# Designing a minibinder against long-chain-fatty-acid--CoA ligase

The target is long-chain-fatty-acid--CoA ligase from Chromadorea.

Target sequence: MWLPNGALRIIDRKKHFFKLAQGDFVSPEQVENVYVQHPLVNQIFVDGLRTETYLVAIAVVSLQHIHQLLSQKQMNYTAEEDILGSAAVRNLVIEELRRFGTSKGLNSLEQIKNIALVTEEFTAENGLLTPTLKIRRHQMKRLYEKTIARLYTEGALC

Starting binder: SNFLERLEERNPELKELFLEMLDEEDEETRRVMMRFVEEHYKENIPKNKDELYDLFDAFYKYLQQ

In silico complex, binder last:
């Protein structure tokens, strides 16, 4: 390490943090580490843009738990519907994650305001993880660029 | 390094992206990457973002061997 411990931590925080439009910093890794504990979430990638005031995410979800959640909320969907693309379903997931994240100490800036739900896992084989199973953040942004743009164009859900 | 110098000469923004992507890794992995590019990409400097991503894909495959 080339700098005093305090200086190194500050530099690492800038390298591992999003700076949102109001100048606030958010650690995507901290937010991801909380949300991945939720039964609905198998994997999650959290993103933020300097021009935006909130976070979005791409979550690999458990279809089993999605269906359980829908049943609990008495929301009926046929197998032919695009359940994961539904704004109602995505909003329900956001509310579950907000409640869970708040219970784990996430603040208001660490809340996800829009989300894409997918079932294809991030793997080393599909190029989304490193060999040590870390998310390749720049690769995620590149491959999901249109999806992330759409999430911000739609705006915050609920 | 000679790779970083050549990359900057071609496109400073591409060098910045390379370093940003590399900062996602720990120090040991960064050192291995620098050796990898000097050994394997000395004569094949990435021309654009797509080639830079291809270089990282090749590097990660190299690490898996």
């Amino acid at each position: 390490m080339w700098l005093p411990n305090g200086a190194l931590r500050i530099i690492d925080r800038k390298k591992h943090f999003f700076k949102l439009a109001q100048g606030d910093f958010v650690s995507p890794e901290q937010v991801e580490n909380v949300y991945v504990q939720h039964p609905l979430v198998n994997q999650i990638f959290v993103d933020g843009l300097r021009t935006e005031t909130y976070l979005v995410a791409i979550a690999v979800v458990s279809l089993q738990h999605i269906h359980q959640l829908l049943s609990q909320k008495q929301m009926n969907y046929t197998a032919e519907e695009d359940i994961l693309g539904s704004a109602a379903v995505r909003n329900l997931v956001i509310e579950e994650l907000r409640r869970f994240g708040t219970s784990k100490g996430l603040n208001s800036l660490e809340q996800i305001k829009n989300i894409a739900l997918v079932t294809e896992e991030f793997t080393a084989e599909n190029g989304l993880l490193t060999p040590t199973l870390k998310i390749r953040r720049h690769q995620m942004k590149r491959l999901y660029e249109k999806t992330i743009a759409r999430l911000y164009t739609e705006g915050a859900l609920c | 390094s000679n790779f970083l110098e050549r990359l900057e000469e071609r496109n400073p923004e591409l060098k910045e992206l390379f370093l940003e992507m590399l900062d996602e890794e720990d120090e040991e992995t960064r050192r291995v990457m620098m050796r990898f590019v000097e050994e394997h990409y000395k004569e094949n400097i990435p021309k654009n973002k797509d080639e830079l991503y291809d270089l990282f894909d090749a590097f990660y495959k190299y690490l898996q061997q």

All structures and binding outcomes here are computed, not measured.

## Helix 4 and the target's arginines

The first design makes the swaps H40Y, Y60F and Q64R. Binder H40 has no steady target contact, Y60 rests on target T130, P131 and R136, and Q64 leans on target P131. Predicted binding improves, so this becomes the template, the best design so far and the base for further swaps.

The binder shifts: its F60 lies against target R136 and Q139, R64 grazes target E125, and Y40 still has no steady partner. Binder E24 now packs against target R136, E25 forms a salt bridge with that arginine, and M34 reaches target W2. Binder E24 gives up a backbone hydrogen bond to target K134, while D50 and D57 lose salt bridges to target R142 and R136, respectively. Removing the tyrosine hydroxyl may favor this seating, but no swap is isolated.

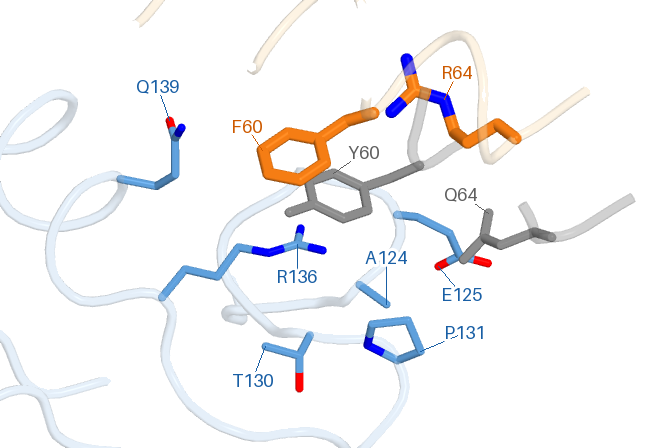
Y60F and Q64R near target E125, P131, R136 and Q139, with old side chains gray, new ones orange and target residues blue. These views use one predicted model apiece and draw its polar contacts as dashes; only those that persist from model to model count as bonds in the text.

Next come E25N, Y53R and D57G. In the template, binder E25 and D57 form salt bridges with target R136 and R142, respectively, and Y53 lies against target H138 and R142. According to the model, binding decreases sharply, and the binder has no reliable placement. Removing acids while adding an arginine probably suits this positive patch poorly.

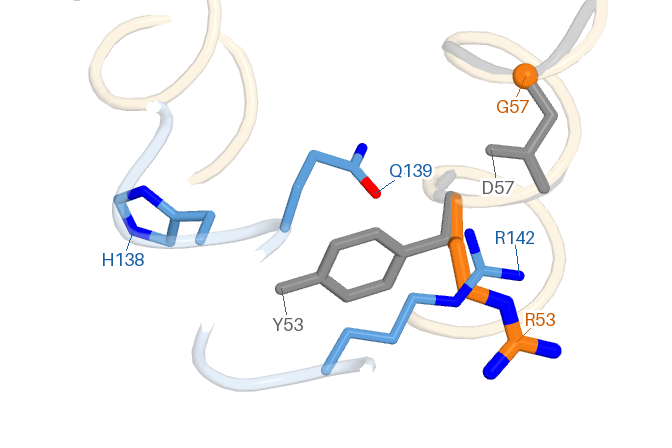
Y53R and D57G laid onto the template's pose, beside target H138, Q139 and R142.

## Helix 2 and the adjoining loop

E20H, L22W and D57K replace the binder's light touch on target H138, its packing against target W2 and its salt bridge to target R142, in that order. The predicted outcome is a large loss of affinity. No dependable pose emerges. Lysine facing an arginine is a plausible cause, though the bulky tryptophan could also interfere.

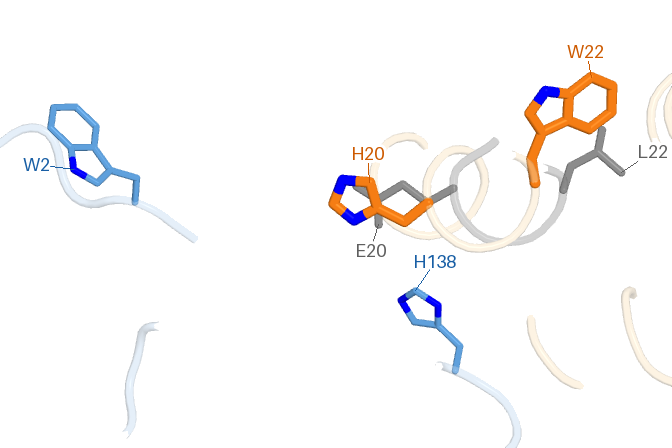
E20H and L22W with target W2 and H138.

Another design combines E20L, E25R and D57T. Binder E20 grazes target H138, while E25 and D57 pair with target R136 and R142. Modeling suggests that the binder loses much of its affinity. Its position becomes uncertain, likely because neither replacement can keep those salt bridges and binder R25 would repel target R136.

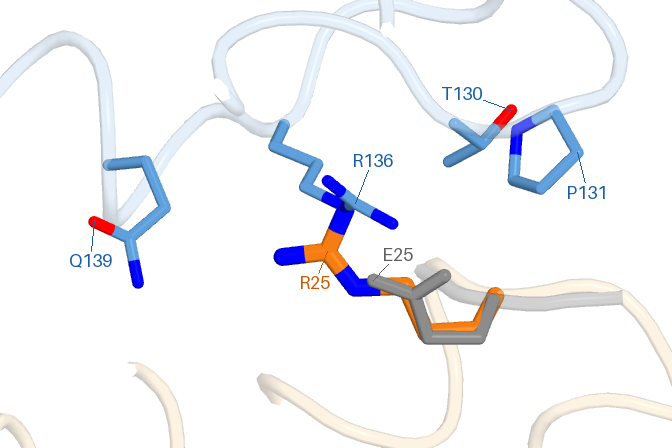
E25R overlaid on the template's pose, near target T130, P131, R136 and Q139.

Consider L19I, E25H and F56Y. Binder L19 sits against target W2, E25 pairs with target R136, and F56 brushes target Q139. Relative to the template, predicted affinity is greatly lowered, with no clear binding mode. The swaps at 19 and 56 are fairly conservative, so suspicion falls on the lost charge at 25, although branching or an added hydroxyl can also disturb packing.

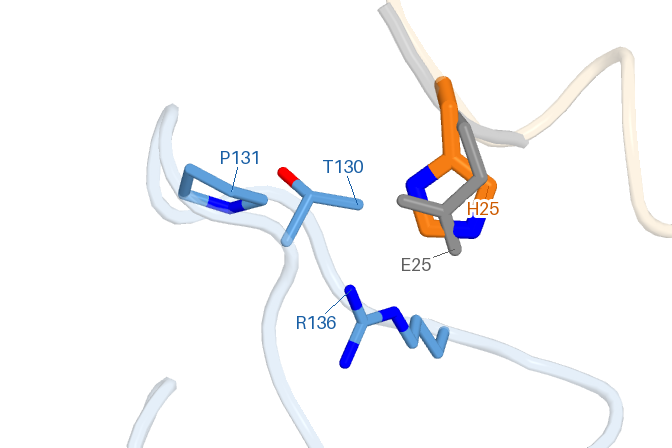
E25H placed on the template's pose, with target T130, P131 and R136.

L22Y and L55M change a binder leucine that touches target W2 and another with no steady target contact, respectively. Once they are introduced, the binder is expected to bind more tightly, and both enter the template. Neither new side chain holds a steady target contact. Elsewhere, binder D23 gains packing against target K14, and binder M34 leaves target W2. These contacts do not clearly explain the gain.

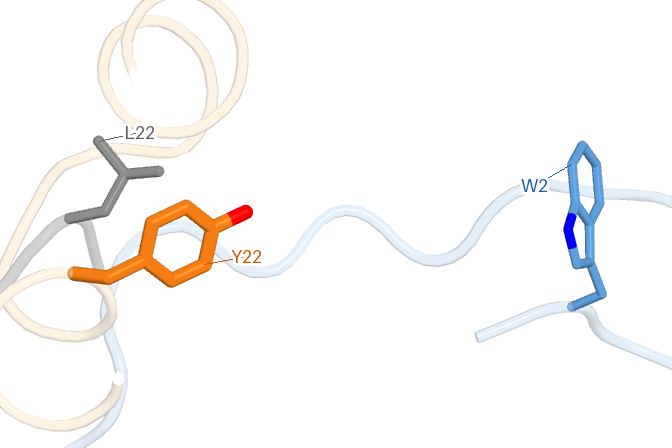
L22Y beside target W2.

## Around target T132, H138 and R142

The next pair is D26E and D57I. Binder D26 nestles against target T132, hydrogen bonding to its side chain and backbone, while D57 pairs with target R142. Predicted binding after these swaps is much reduced, and the model cannot place the binder with confidence. Isoleucine cannot form a salt bridge, and the longer acid may fit the loop less well.

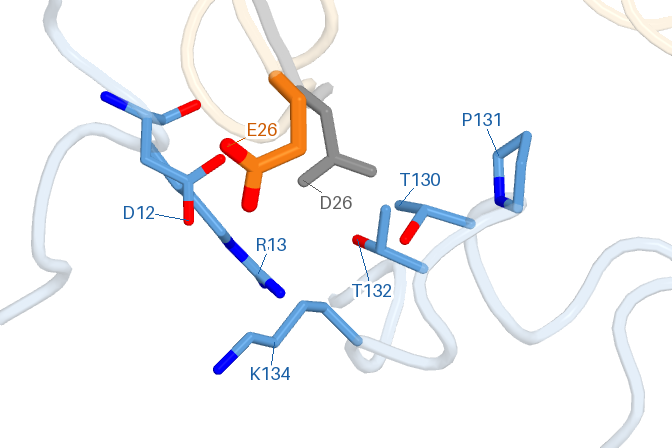
D26E laid onto the template's pose, among target T130, P131, T132 and K134.

E20D, D57E and R64S follow. In this template, binder E20 packs against and hydrogen bonds to target H138, D57 pairs with target R142, and R64 rests on target E125. According to the model, the swaps decrease binding.

Binder D20 and D23 now form salt bridges with target R13, E57 only brushes target Q139, and S64 has no steady contact. Binder D23 also leaves target K14, and D26 loses its hydrogen bond to the target T132 side chain. Both swapped acids keep their charge but change partners, which suggests that reach matters too.

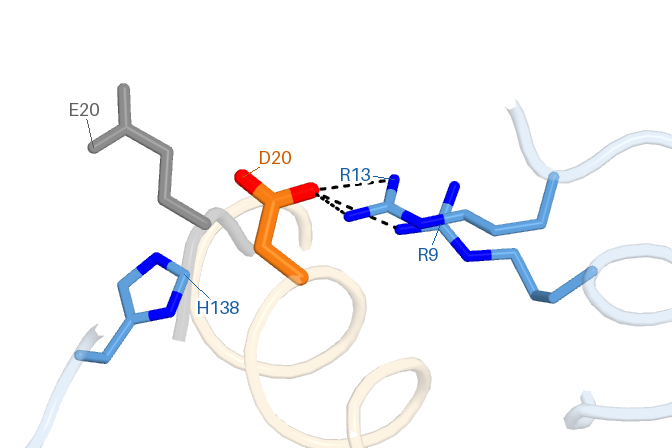
E20D with target R9, R13 and H138.

Now take D26E, Y53L and F60M. Binder D26 holds target T132, Y53 lies on target R142, and F60 covers target R136 and Q139. The prediction is a large drop in affinity.

Yet binder E26 hydrogen bonds to target T130 and T132, L53 still touches target R142, and D54 gains a salt bridge to that arginine. Binder M60 keeps target R136 but loses Q139. The contacts hardly explain so large a drop. Flat aromatic rings may suit the arginines better, or the longer acid may strain the loop.

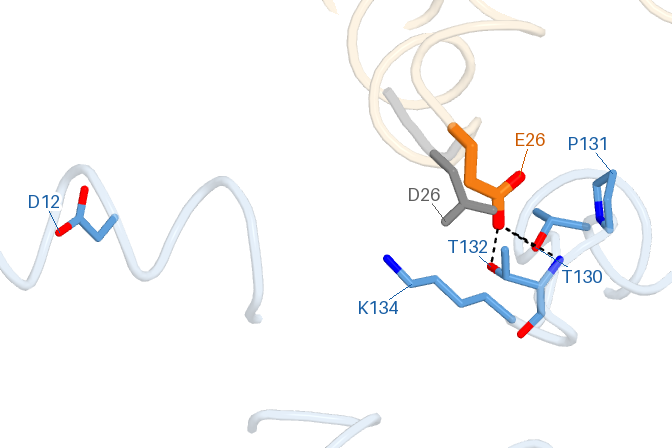
D26E near target T130, P131, T132 and K134.

## Where helix 2 meets the loop

L17Q, M21R and E25L alter a faint contact with target H138, firmer packing on that histidine, and the salt bridge and packing with target R136, respectively. Modeling suggests a steep loss of affinity and gives no trustworthy pose. Trading nonpolar side chains for polar ones near the histidine, while making the binder more positive, probably mismatches this surface.

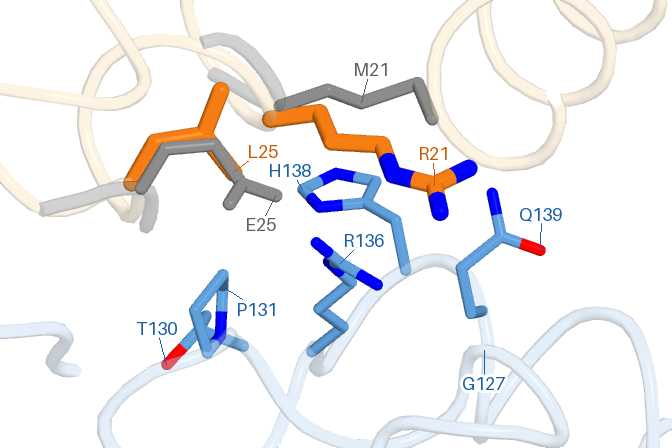
E25L and M21R overlaid on the template's pose, near target R136, H138 and Q139.

Consider E24R with E25Q. Binder E24 lies along target R136, R137 and H138, hydrogen bonding to the backbone of the latter two and to the histidine side chain. It also makes a backbone hydrogen bond with target R13, while binder E25 pairs with target R136. Computed affinity falls far below the template's, and no pose is convincing. An arginine side chain cannot accept hydrogen bonds as a carboxylate does, and glutamine cannot form a salt bridge, so both swaps may contribute.

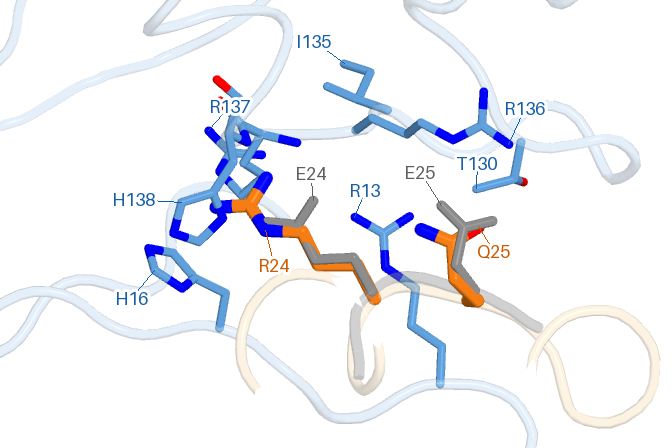
E24R and E25Q placed on the template's pose, with target R13, R136, R137 and H138.

Next are E20Y, D26Y and R64K, at binder positions touching target H138, T132 and E125, respectively. With these in place, the design is predicted to be a far weaker binder, without a settled position. The tyrosines are probably too bulky to reproduce the close hydrogen bonds of the acids they replace.

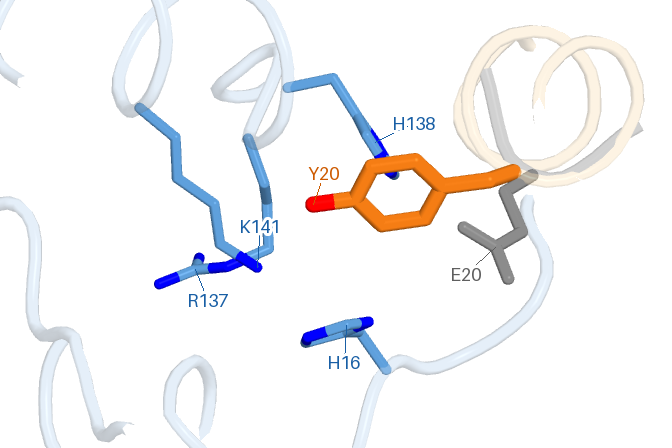
E20Y laid onto the template's pose, near target H16, R137, H138 and K141.

## The rim near target P131

N2S, R10Q and T29D come together. Binder N2 and R10 have no steady target contact, and T29, in helix 3, just brushes target P131. Predicted binding is greatly improved, and all three swaps join the template.

Binder S2 and Q10 still lack steady contacts, and D29 still only grazes target P131. Binder D26 gains packing against target T130, while D23 leaves target K14. Such small changes do not account for the size of the gain. A more negative binder may better complement the basic site, or the loop may be better supported.

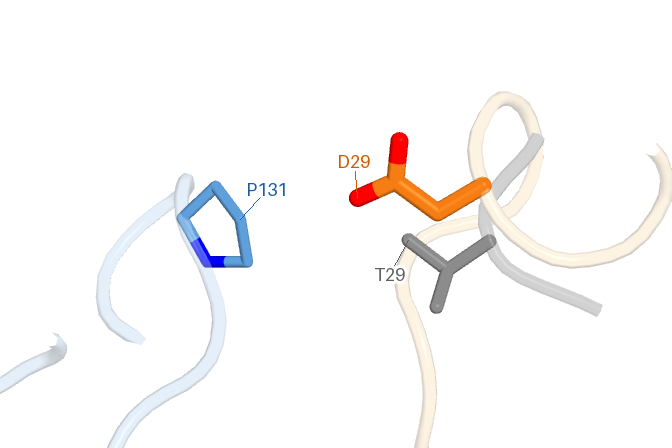
T29D beside target P131.

## The face spanning target T130 to R142

L17T, D29W and Y53D change binder residues that respectively rest on target H138, graze P131, and lie against Q139 and R142. According to the model, binding decreases greatly, leaving no reliable pose. Lost packing at 17 and 53 is a likely cause, as is added bulk at 29. An acid near target R142 is evidently not enough to compensate.

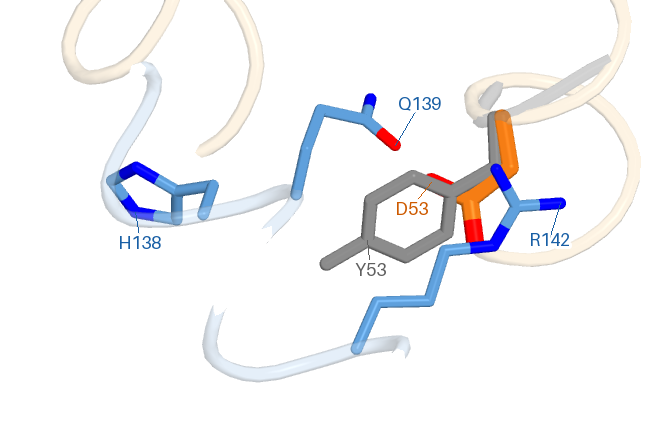
Y53D overlaid on the template's pose, with target H138, Q139 and R142.

Another design makes L17I, M21F and D54I. Binder L17 and M21 both press on target H138, and D54 lightly touches target R142. The predicted outcome is a large loss of affinity.

Binder F21 reaches target H138 and Q139, but the pose shifts and neither isoleucine makes steady contact. Binder E20 loses its hydrogen bond to target H138, and D26 loses its hold on target T130. The rigid ring may be displacing its neighbors.

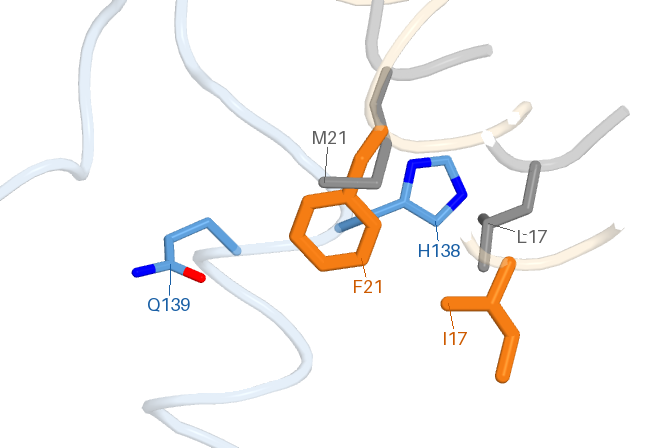
M21F and L17I beside target H138 and Q139.

Then come E20V, D26M and F60S. Binder E20 hydrogen bonds to target H138, and F60 covers target R136 and Q139. In this template, binder D26 hydrogen bonds to target T130 and T132 and forms a salt bridge with target K134. Modeling suggests that much of the affinity is lost, and the placement is unresolved. Valine and methionine cannot reproduce those polar bonds, and serine is probably too small to replace the ring.

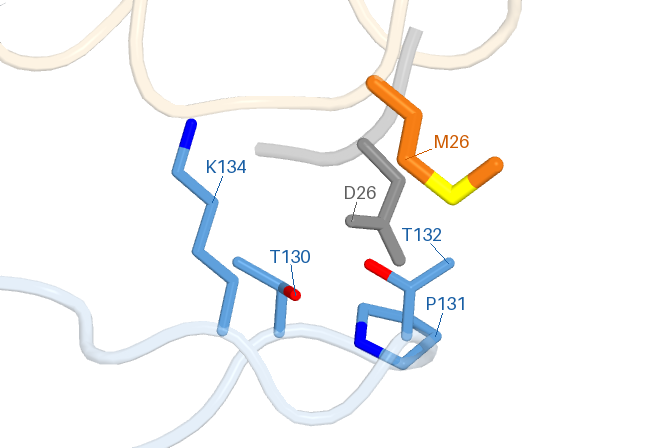
D26M among target T130, P131, T132 and K134.

Consider L17E, E20Q and E24K. All three original binder residues touch target H138, and E24 also hydrogen bonds to the target backbone at R137 and H138. Against the template, predicted affinity is sharply lowered, with no well-defined complex. Lysine likely breaks the backbone interactions, and a new acid at 17 does not appear to stand in for the one removed at 24.

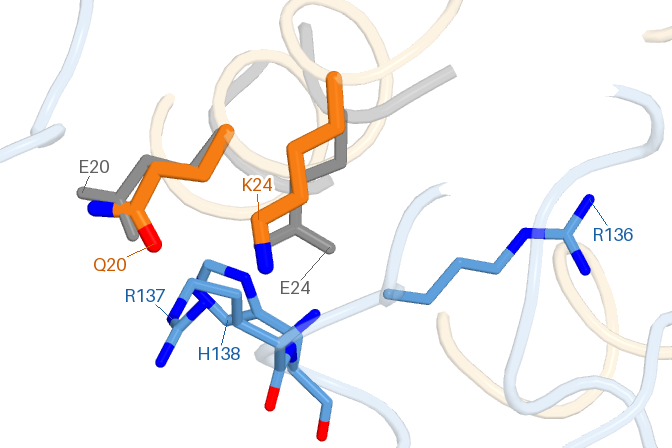
E24K and E20Q placed on the template's pose, near target R136, R137 and H138.

M21F, F60Y and R64Q pair a helix 2 swap with a return to two starting residues. Binder M21 rests on target H138, F60 covers target R136 and Q139, and R64 skims target A124 and E125. Once the swaps are made, the binder is expected to be much weaker.

Binder F21 touches target H138 and Q139, Y60 keeps the same partners, and Q64 packs against target A124 and E125. Binder D26 loses its packing on target T130, but the contacts explain little. M21F appears in both this design and the earlier one with L17I, making it a suspect, though it is never tested alone.

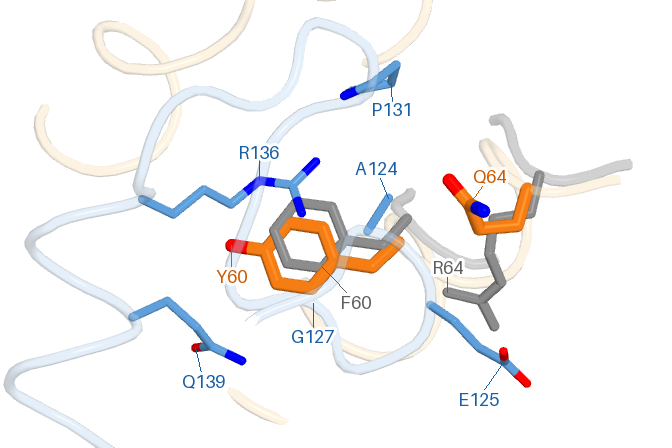
F60Y and R64Q with target A124, E125, R136 and Q139.

E24P, D26R and D29L replace binder acids that respectively grip target R136 through H138, bond to target T130, T132 and K134, and graze target P131. Predicted binding is greatly reduced, and no credible pose remains. Proline removes the carboxylate and may distort the end of helix 2, while arginine at 26 would probably repel target K134.

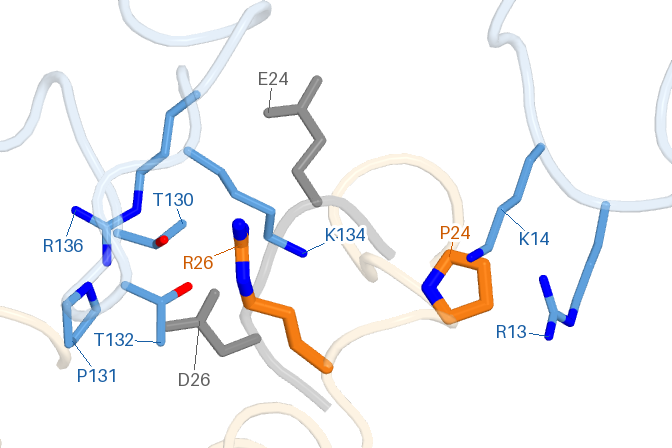
D26R and E24P laid onto the template's pose, near target T130, T132, K134 and R136.

## The whole interface

The best design overall is the template formed by adding N2S, R10Q and T29D to the earlier H40Y, Y60F, Q64R, L22Y and L55M. It is predicted to bind far better than the start, and its interface is modelled with confidence.

Final binder: SSFLERLEEQNPELKELFLEMYDEEDEEDRRVMMRFVEEYYKENIPKNKDELYDMFDAFFKYLRQ

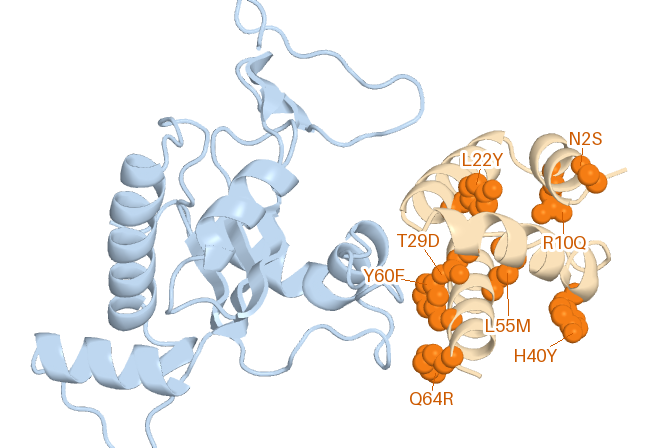
The final complex, with the target pale blue, the binder pale orange and side chains that differ from the start as orange spheres.

The predictions favor precisely placed acids against this basic site. Binder E24 bonds to the target backbone at R137 and H138, E25 pairs with target R136, D26 engages target T130, T132 and K134, and D57 pairs with target R142. Around target H138, they favor glutamate at binder position 20 and nonaromatic, nonpolar side chains, leucine and methionine, at 17 and 21. Binder Y53 and F60 supply aromatic packing against target R142 and R136, respectively, and both touch target Q139.

The predictions argue against neutralizing or reversing those acids, changing their length, putting phenylalanine at 21, or removing the rings at 53 and 60. Because swaps always come in groups, each of these preferences is an inference. The designs with predicted gains all preserve the central acids and aromatic rings, and make most of their changes at the rim or away from the interface.